# An antibody Fv against a fungal cytochrome b5 domain

An arginine on a strand of the target, a fungal cytochrome b5 heme-binding domain-containing protein, faces both chains of this antibody Fv. All structures and outcomes here are predictions, untested by experiment.

Target: MVPPTTTKPPPKPSAKRGKVMLAPGHGPLDWANLKKSGQDLRGVDTLLRVTPSMLKEHRTRDDAWSAFNGKVYNVTSYLPYHPGGEKELMRVAGRDGSKLFALTHAWVNLDYMLDACLIGFLVPEP

Starting design: VH: EVQLEQSGAELMKPGASVKISCKATGYISKYYAIEWIKQRPGHSLEWIGEIYIRLGLAYYNEKVKGKVTFTADASSNTAYMQLSSLTSEDSAVYYCARGRRRTKYWGQGTTLTVSS VL: DIELTQSPATLSVTPGDSVSLSCRASQSVDIFLHWYQQKSHESPRLLIKYVSILASGIPSRFSGSGSGTDFTLSINSVETEDFGVYFCQQASRSSVTFGGGTKLDIK

A model of the two together, with the target as the first chain:
Amino acid sequence: MVPPTTTKPPPKPSAKRGKVMLAPGHGPLDWANLKKSGQDLRGVDTLLRVTPSMLKEHRTRDDAWSAFNGKVYNVTSYLPYHPGGEKELMRVAGRDGSKLFALTHAWVNLDYMLDACLIGFLVPEP
Amino acid sequence: EVQLEQSGAELMKPGASVKISCKATGYISKYYAIEWIKQRPGHSLEWIGEIYIRLGLAYYNEKVKGKVTFTADASSNTAYMQLSSLTSEDSAVYYCARGRRRTKYWGQGTTLTVSS
Amino acid sequence: DIELTQSPATLSVTPGDSVSLSCRASQSVDIFLHWYQQKSHESPRLLIKYVSILASGIPSRFSGSGSGTDFTLSINSVETEDFGVYFCQQASRSSVTFGGGTKLDIK
């Protein structure tokens, strides 16, 4: 019975973190291949110094940044590949997602997962 | 494709202030930043800081706090670095630079000489 | 600040020799280590980004390797245009520092 409703299920309780069914072609191997393709997943010329105010400007589905452990990533291209689904990752779009991520994804190696999406480092407001 | 043109050499007295410019041509983006780097004769390179020209946001090396002020004119794509209370230790070549993808563009350098 | 120690300070070679230049960081800089070349009376020139990625227009005789705290710039078969000073730079987190440089001289 799993397939028919998994693309748009009811919201699950936050304490139960299950994976959602992703669209075909969005598994872990597909993500790895996209990272190797040479496609620009960053959208910036060089690594940036990113303030919280800058970060907040990038909180939409088509232009999403998030910070994890002091590093800022453009997560826009990753949203379809996120095992927890786009909606869950969008909860930290435009903000520092370190605390929420640590509680729910402690075993994930962000450096390998999002390495091609790194756009800079989170810095205090000047 | 990107070019950085710096203002000419400066000869200044101790205690004065000086303003060095760096005009950029070519590709421009929202997070367009100009870095400033100092090099005294016989010394290594020192990062002074950077300014995002369109945002007006500046970041400084802690070692230059109170010495250096960055400003920018977004309409002319020009970054400025002002050095105050000049001493002989400020005598150096100052470079502006900008990274883009796998290239780093450098200005030609501005030589500042501070002597009495 | 993260200190970068380059060795040797000076390296004298004959064109055609292959050389390795060392850069050691006082703490891990991850992959945020870059190499520059500066010839006499010129602006610096980016050679290598992120440890091992050649900058645009840099000859393939240049290569970089290393990780964490120990990094190497290698030049296979030095040419006369390669003489000058080489700097490593770290740009991890918000800090930026340069090494003291290695001068590559004709023997």
């Amino acid at each position: 019975m799993v397939p028919p409703t998994t693309t748009k299920p009811p919201p699950k309780p936050s304490a139960k973190r299950g994976k959602v069914m992703l669209a075909p072609g969005h598994g872990p191997l597909d993500w790895a291949n996209l990272k190797k393709s040479g496609q620009d997943l960053r959208g910036v010329d060089t690594l940036l110094r990113v303030t919280p105010s800058m970060l907040k400007e990038h909180r939409t589905r088509d232009d999403a940044w998030s910070a994890f452990n002091g590093k800022v990533y453009n997560v826009t291209s990753y949203l379809p590949y996120h095992p927890g689904g786009e909606k869950e990752l969008m909860r930290v779009a435009g903000r520092d997602g370190s605390k929420l991520f640590a509680l729910t994804h402690a075993w994930v190696n962000l450096d390998y997962m999002l390495d091609a999406c790194l756009i800079g480092f989170l810095v205090p407001e000047p | 494709e990107v070019q950085l043109e710096q203002s000419g050499a400066e000869l200044m007295k101790p205690g004065a202030s000086v303003k060095i410019s760096c005009k950029a041509t070519g590709y421009i983006s929202k997070y367009y930043a100009i870095e400033w780097i100092k090099q005294r004769p016989g010394h290594s390179l020192e990062w002074i800081g950077e300014i995002y020209i369109r945002l007006g946001l500046a970041y400084y090396n802690e070692k230059v706090k109170g010495k250096v002020t960055f400003t920018a004119d977004a309409s002319s794509n020009t970054a400025y670095m002002q050095l105050s209370s000049l001493t002989s230790e400020d005598s150096a070549v100052y470079y502006c630079a900008r990274g883009r993808r796998r290239t780093k563009y450098w200005g030609q350098g501005t030589t500042l000489t501070v002597s009495s | 600040d993260i200190e970068l120690t380059q060795s040797p300070a000076t390296l004298s070679v004959t064109p055609g020799d292959s050389v390795s230049l060392s850069c050691r960081a006082s703490q891990s800089v991850d992959i945020f280590l870059h190499w520059y070349q500066q010839k006499s009376h010129e602006s610096p020139r980016l050679l290598i980004k992120y440890v091992s990625i050649l900058a645009s227009g840099i000859p393939s005789r240049f290569s970089g390797s290393g990780s964490g705290t120990d990094f190497t710039l290698s030049i296979n078969s030095v040419e006369t245009e390669d003489f000058g000073v080489y700097f490593c730079q770290q740009a991890s987190r918000s800090s930026v520092t340069f090494g003291g440089g290695t001068k590559l001289d004709i023997k």

Numbering is sequential along each chain, not an antibody scheme. The arginine, target Arg49, starts in a salt bridge with heavy-chain Glu50. Each mutant is made from the running best, initially the starting design.

## Heavy-chain aromatics

Problem: Is the mutant with heavy-chain Tyr31Phe and Gly99Tyr and light-chain Ser94Pro better, worse or the same?

Solution: Far worse, by prediction. Heavy-chain Tyr31 rests against target Leu48, Met54, His58 and Trp65 and hydrogen-bonds to His58, while light-chain Ser94 makes a backbone hydrogen bond to target Arg49. The mutant cannot be placed reliably, and no single change can be blamed.

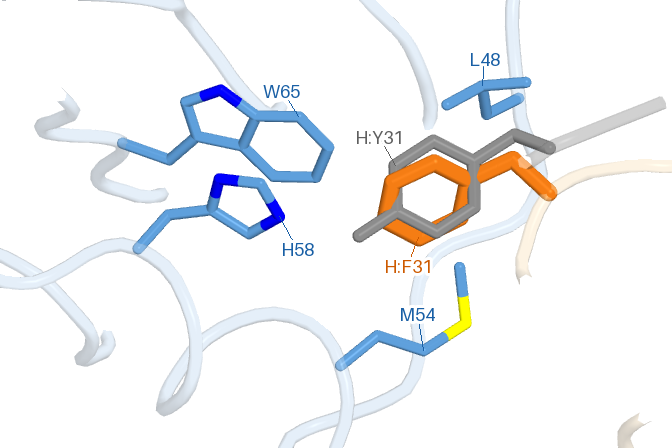
Heavy-chain Tyr31Phe, old side chain gray and new orange, with target Leu48, Met54, His58 and Trp65 in blue. Each close-up shows one of several predicted models, with close polar atoms joined by dashes; the description keeps to bonds found in a majority of the models.

Problem: Where does heavy-chain Tyr27Asn with Tyr31Phe stand against the running best?

Solution: Far behind in predicted binding, with no dependable pose. Heavy-chain Tyr27 only grazes target Asp45. Both mutants so far remove the heavy-chain Tyr31 hydroxyl, suggesting that its hydrogen bond matters, though neither isolates it.

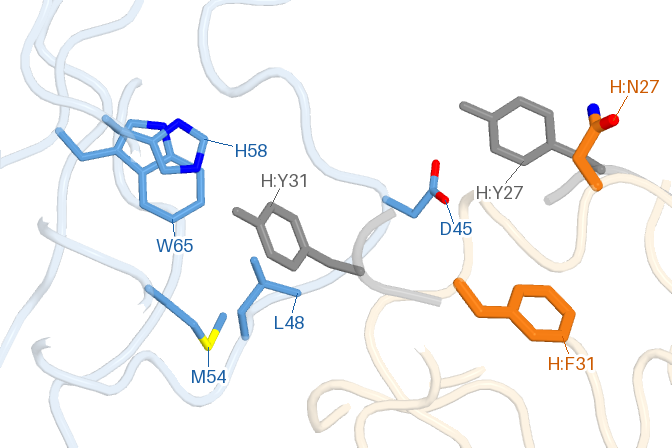
Heavy-chain Tyr27Asn and Tyr31Phe, overlaid on the earlier pose, with target Asp45, Met54 and His58.

Problem: With heavy-chain Tyr59His, does the binder hold on any differently?

Solution: Yes, it loses much of its predicted hold, and its placement becomes uncertain. This CDR-H2 tyrosine lies against target Arg49 and Val123, which the smaller, more polar histidine may cover poorly.

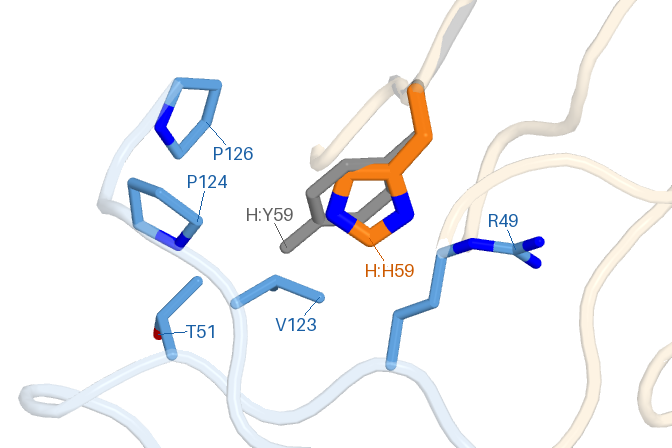
Heavy-chain Tyr59His, overlaid on the earlier pose, with target Arg49 and Val123.

Problem: What do heavy-chain Tyr52Gln and Arg98Lys do to binding?

Solution: They weaken predicted binding. Glutamine keeps the hydrogen bond to the target Arg49 backbone, and lysine keeps the salt bridge to target Asp45, so the contacts leave the loss unexplained.

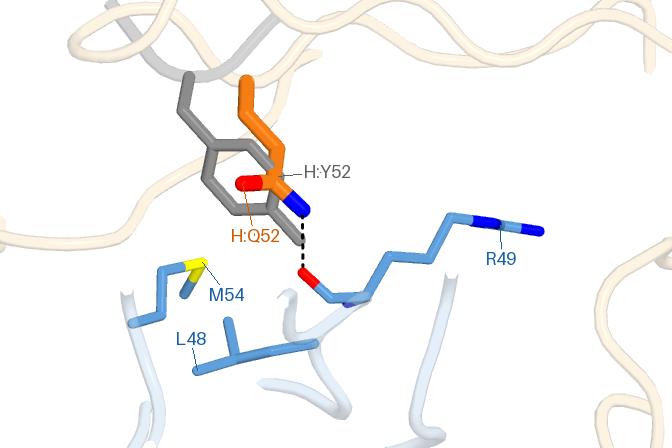
Heavy-chain Tyr52Gln with target Leu48, Arg49 and Met54.

Problem: Is heavy-chain Tyr52Gly better, worse or the same?

Solution: Far worse in the model, which finds no reliable pose. Glycine has no side chain to reach the target Arg49 backbone and may also loosen CDR-H2.

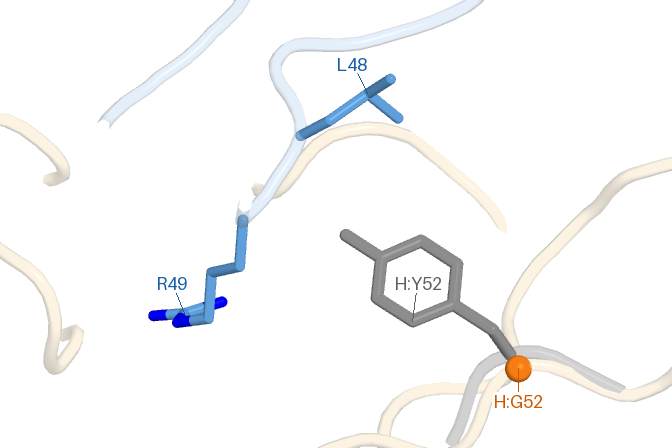
Heavy-chain Tyr52Gly, overlaid on the earlier pose, with target Leu48 and Arg49.

## CDR-L3 and neighbouring loops

Problem: Where does light-chain Ala91Ile stand against the running best?

Solution: Ahead in predicted binding, and it is carried forward. Alanine brushes target Phe121; isoleucine also brushes target Leu47, and light-chain Ser94 now settles against target Arg49. The larger side chain probably fits this hydrophobic patch better.

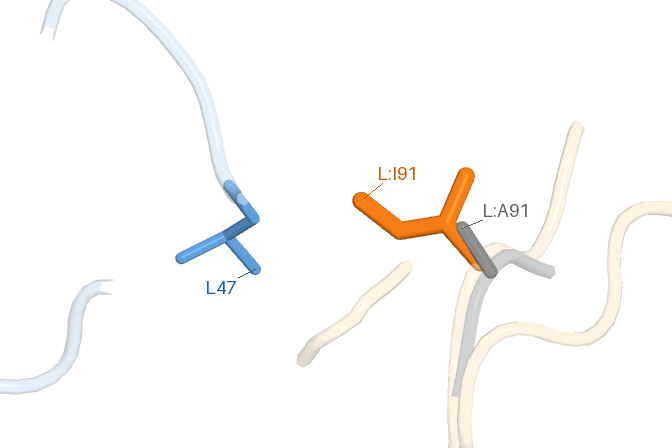
Light-chain Ala91Ile with target Leu47.

Problem: With heavy-chain Ala33Pro and light-chain Ile53Thr and Ile91Val, does the hold differ?

Solution: Yes, the predicted hold falls sharply, leaving no trustworthy pose. Of the replaced residues, only light-chain Ile91 touches the target, lightly. Valine shortens it and proline could distort CDR-H1, but the effects cannot be separated.

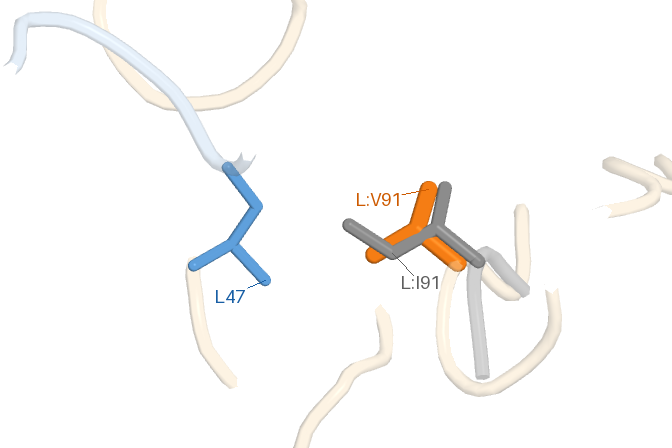
Light-chain Ile91Val, overlaid on the earlier pose, with target Leu47.

Problem: What do heavy-chain Tyr59Arg and Arg100Tyr with light-chain Ser94Ala do to binding?

Solution: They greatly weaken predicted binding, and the pose is unresolved. Heavy-chain Tyr59 and light-chain Ser94 both meet target Arg49, and heavy-chain Arg100 meets target Asp45. Adding positive charge near an arginine while removing it near an aspartate may hurt.

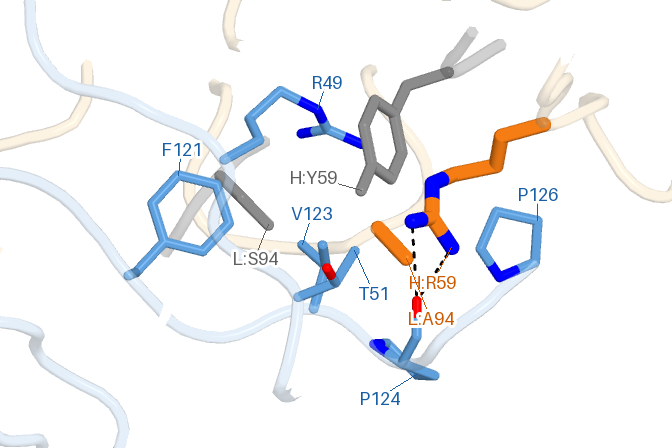
Heavy-chain Tyr59Arg and light-chain Ser94Ala with target Arg49, Phe121 and Val123.

Problem: Is light-chain Ser95Asn better, worse or the same?

Solution: Far worse, as computed. Either residue only skims target Arg49, though light-chain Ser94 loses its packing there. These small shifts do not explain so large a drop.

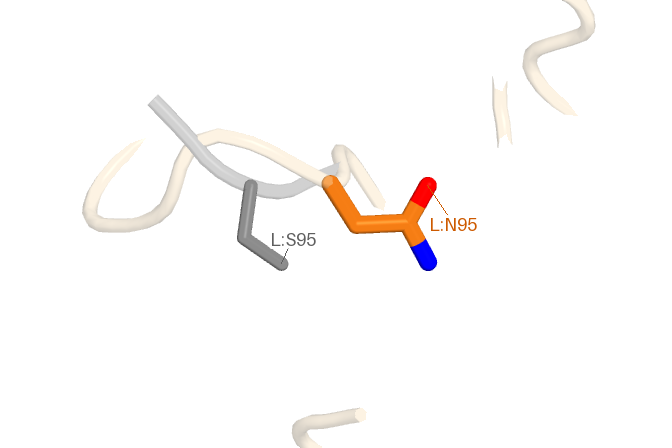
Light-chain Ser95Asn, with no target residue close enough to draw.

## Around CDR-L1 and CDR-H1

Problem: Where does light-chain Ile31Tyr stand against the running best?

Solution: About level in predicted binding, and it is not kept. Isoleucine has no steady contact, and tyrosine just reaches target Leu118. Light-chain Ser94 again loses its packing against target Arg49, here without evident cost.

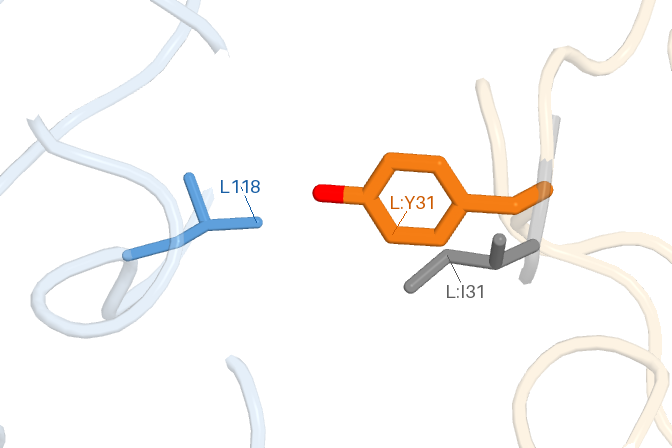
Light-chain Ile31Tyr with target Leu118.

Problem: With heavy-chain Lys30Phe and Arg100Lys, does the binder hold on differently?

Solution: Yes, its predicted hold is far weaker. Phenylalanine gives up a salt bridge to target Glu57, and the new lysine only grazes target Asp45, where arginine packs. Either loss could contribute.

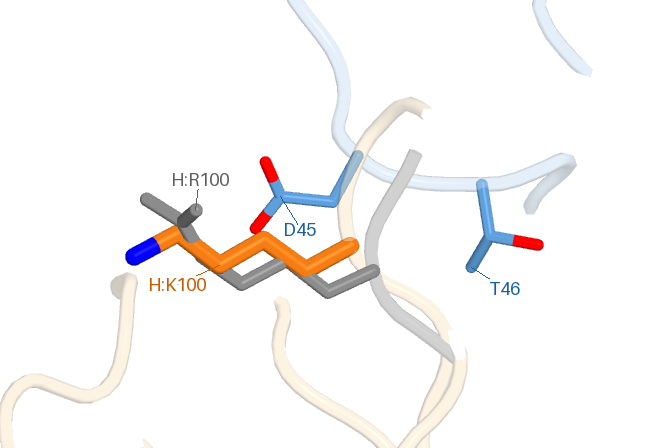
Heavy-chain Arg100Lys with target Asp45 and Thr46.

Problem: What do light-chain Ile31Tyr and Ser95Gly do to binding?

Solution: They strengthen predicted binding, and both are carried forward. Tyrosine again brushes target Leu118, while glycine turns a faint contact with target Arg49 into a backbone hydrogen bond. The heavy chain gains packing on target Met54 and Thr51, but loses some on Arg49, along with the Glu57 bridge. Since the tyrosine alone is neutral, glycine appears decisive in this pairing, perhaps by freeing the backbone.

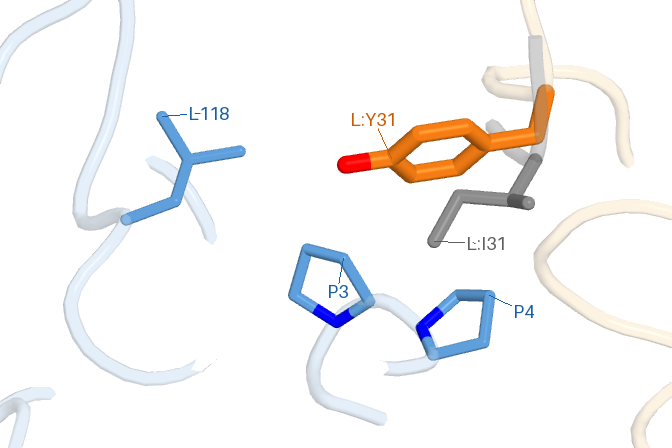
Light-chain Ile31Tyr with target Pro3, Pro4 and Leu118.

## Around target Phe121 and Lys71

Problem: Is the light-chain Tyr31Gly, Ile91Val and Arg93Leu mutant better, worse or the same?

Solution: Far worse, by prediction. Light-chain Arg93 hydrogen-bonds to target Arg49 and Leu122 and lies against Gly70 and Phe121; leucine retains only the Phe121 contact. Glycine loses touch with target Leu118, although valine packs against target Leu47. The lost hydrogen bonds may contribute, but no change is isolated.

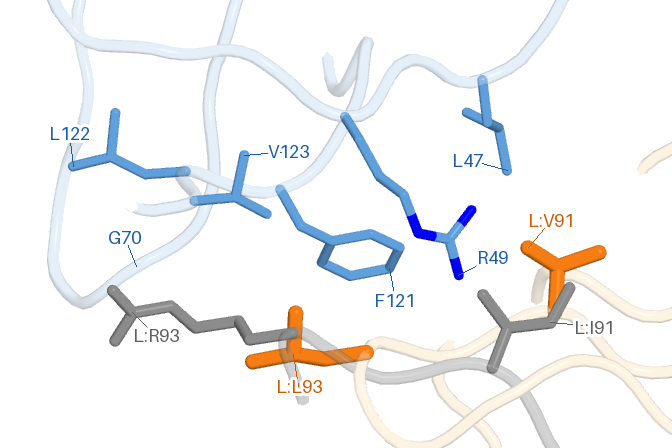
Light-chain Arg93Leu and Ile91Val with target Leu47, Arg49 and Phe121.

Problem: Where does heavy-chain Leu57Phe with light-chain Tyr31Arg and Arg93Phe stand?

Solution: Level in predicted binding, so the running best stays. Heavy-chain Phe57 trades target Met54 for Arg49, Thr51 and Val123. Light-chain Arg31 brushes target Asp115 instead of Leu118. Light-chain Phe93 keeps the backbone bond to target Arg49 and covers Phe121, Leu122 and Val123. Gains and losses may cancel.

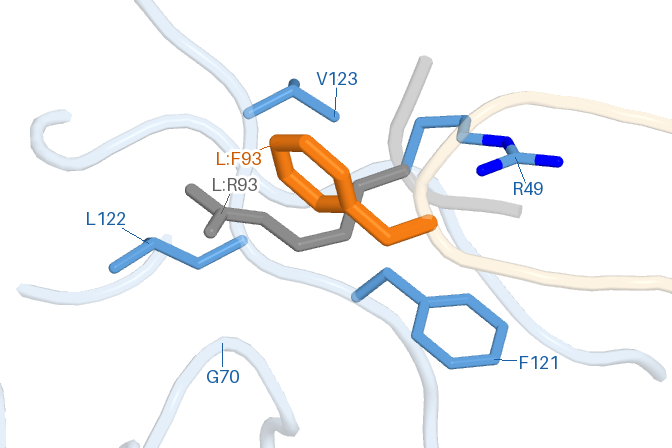
Light-chain Arg93Phe with target Arg49, Phe121, Leu122 and Val123.

Problem: With light-chain Arg93Ala, does the hold differ?

Solution: Not really, in the model, and arginine stays. Alanine loses target Gly70 and Leu122 but keeps the Phe121 contact and the backbone bond to Arg49. The long side chain therefore seems dispensable.

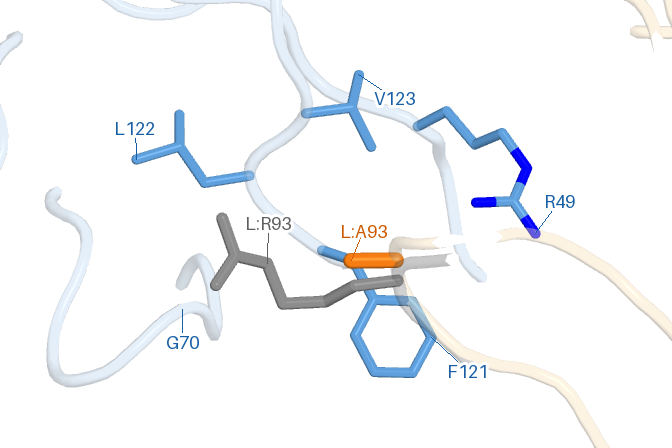
Light-chain Arg93Ala with target Arg49, Gly70, Phe121 and Leu122.

Problem: What does light-chain Asp30Asn do to binding?

Solution: It severely weakens predicted binding, and no convincing pose emerges. Aspartate forms a salt bridge with target Lys71. Asparagine is similar in size but neutral, so the charge probably matters.

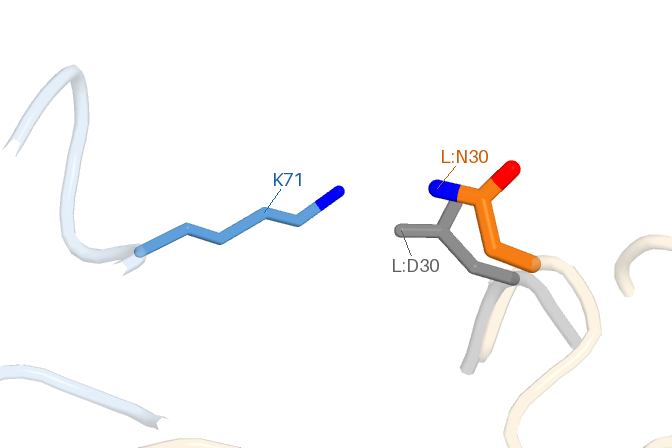
Light-chain Asp30Asn, overlaid on the earlier pose, with target Lys71.

Problem: Is heavy-chain Ala33Val with light-chain Phe32Ile and Ser92Thr better, worse or the same?

Solution: Better in predicted binding, and all three are kept. Valine reaches target Thr46, where alanine has no steady contact. Isoleucine keeps target Leu118 and Phe121 but releases Leu47 and Lys71, and threonine preserves the backbone bond to target Arg49. Light-chain Tyr31 now rests on target Asp115 and Leu118. The fit may be snugger, but no one change can claim the credit.

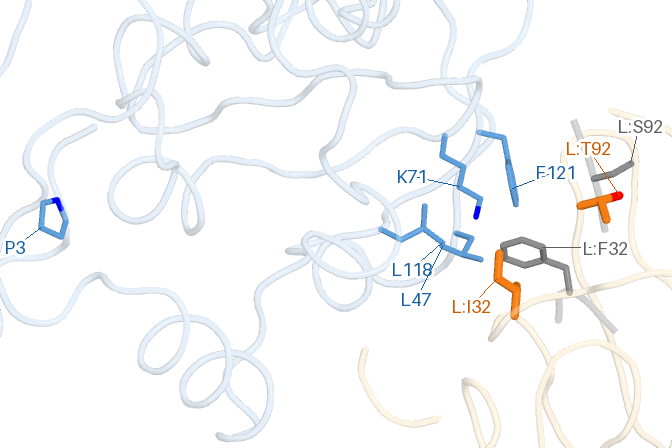
Light-chain Phe32Ile and Ser92Thr with target Leu47, Lys71, Leu118 and Phe121.

## The whole interface

This last mutant is the overall best, far ahead of the start in predicted binding and with a confidently modelled interface. It carries heavy-chain Ala33Val and light-chain Ile31Tyr, Phe32Ile, Ala91Ile, Ser92Thr and Ser95Gly.

Final design: VH: EVQLEQSGAELMKPGASVKISCKATGYISKYYVIEWIKQRPGHSLEWIGEIYIRLGLAYYNEKVKGKVTFTADASSNTAYMQLSSLTSEDSAVYYCARGRRRTKYWGQGTTLTVSS VL: DIELTQSPATLSVTPGDSVSLSCRASQSVDYILHWYQQKSHESPRLLIKYVSILASGIPSRFSGSGSGTDFTLSINSVETEDFGVYFCQQITRSGVTFGGGTKLDIK

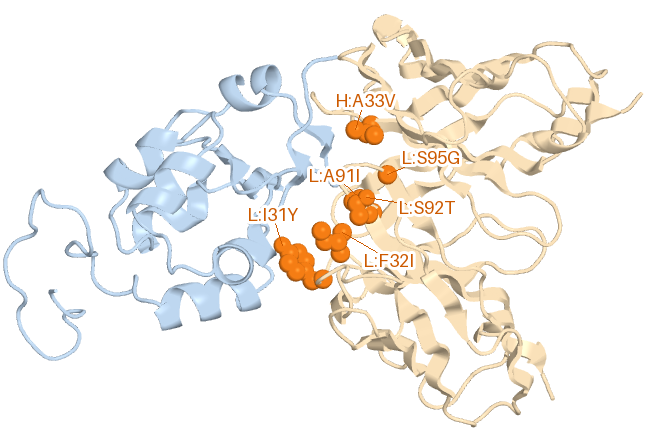
The final complex, target pale blue and binder pale orange, with side chains that differ from the start as orange spheres.

The predictions favor surrounding target Arg49 with an acid at heavy-chain 50, tyrosines at heavy-chain 52 and 59, and backbone hydrogen bonds from CDR-L3. In that loop, glycine suits light-chain 95, while light-chain 93 tolerates alanine. They favor hydrophobic side chains, here isoleucines at light-chain 32 and 91, over target Leu47, Leu118 and Phe121.

They also favor complementary charges: light-chain Asp30 for target Lys71 and, judging from combined changes only, heavy-chain Arg98 and Arg100 for target Asp45. Similarly indirect evidence supports heavy-chain Tyr31 beside target His58. The clearest things to avoid are neutralizing light-chain Asp30, placing asparagine at light-chain 95, and shrinking heavy-chain Tyr52 or Tyr59.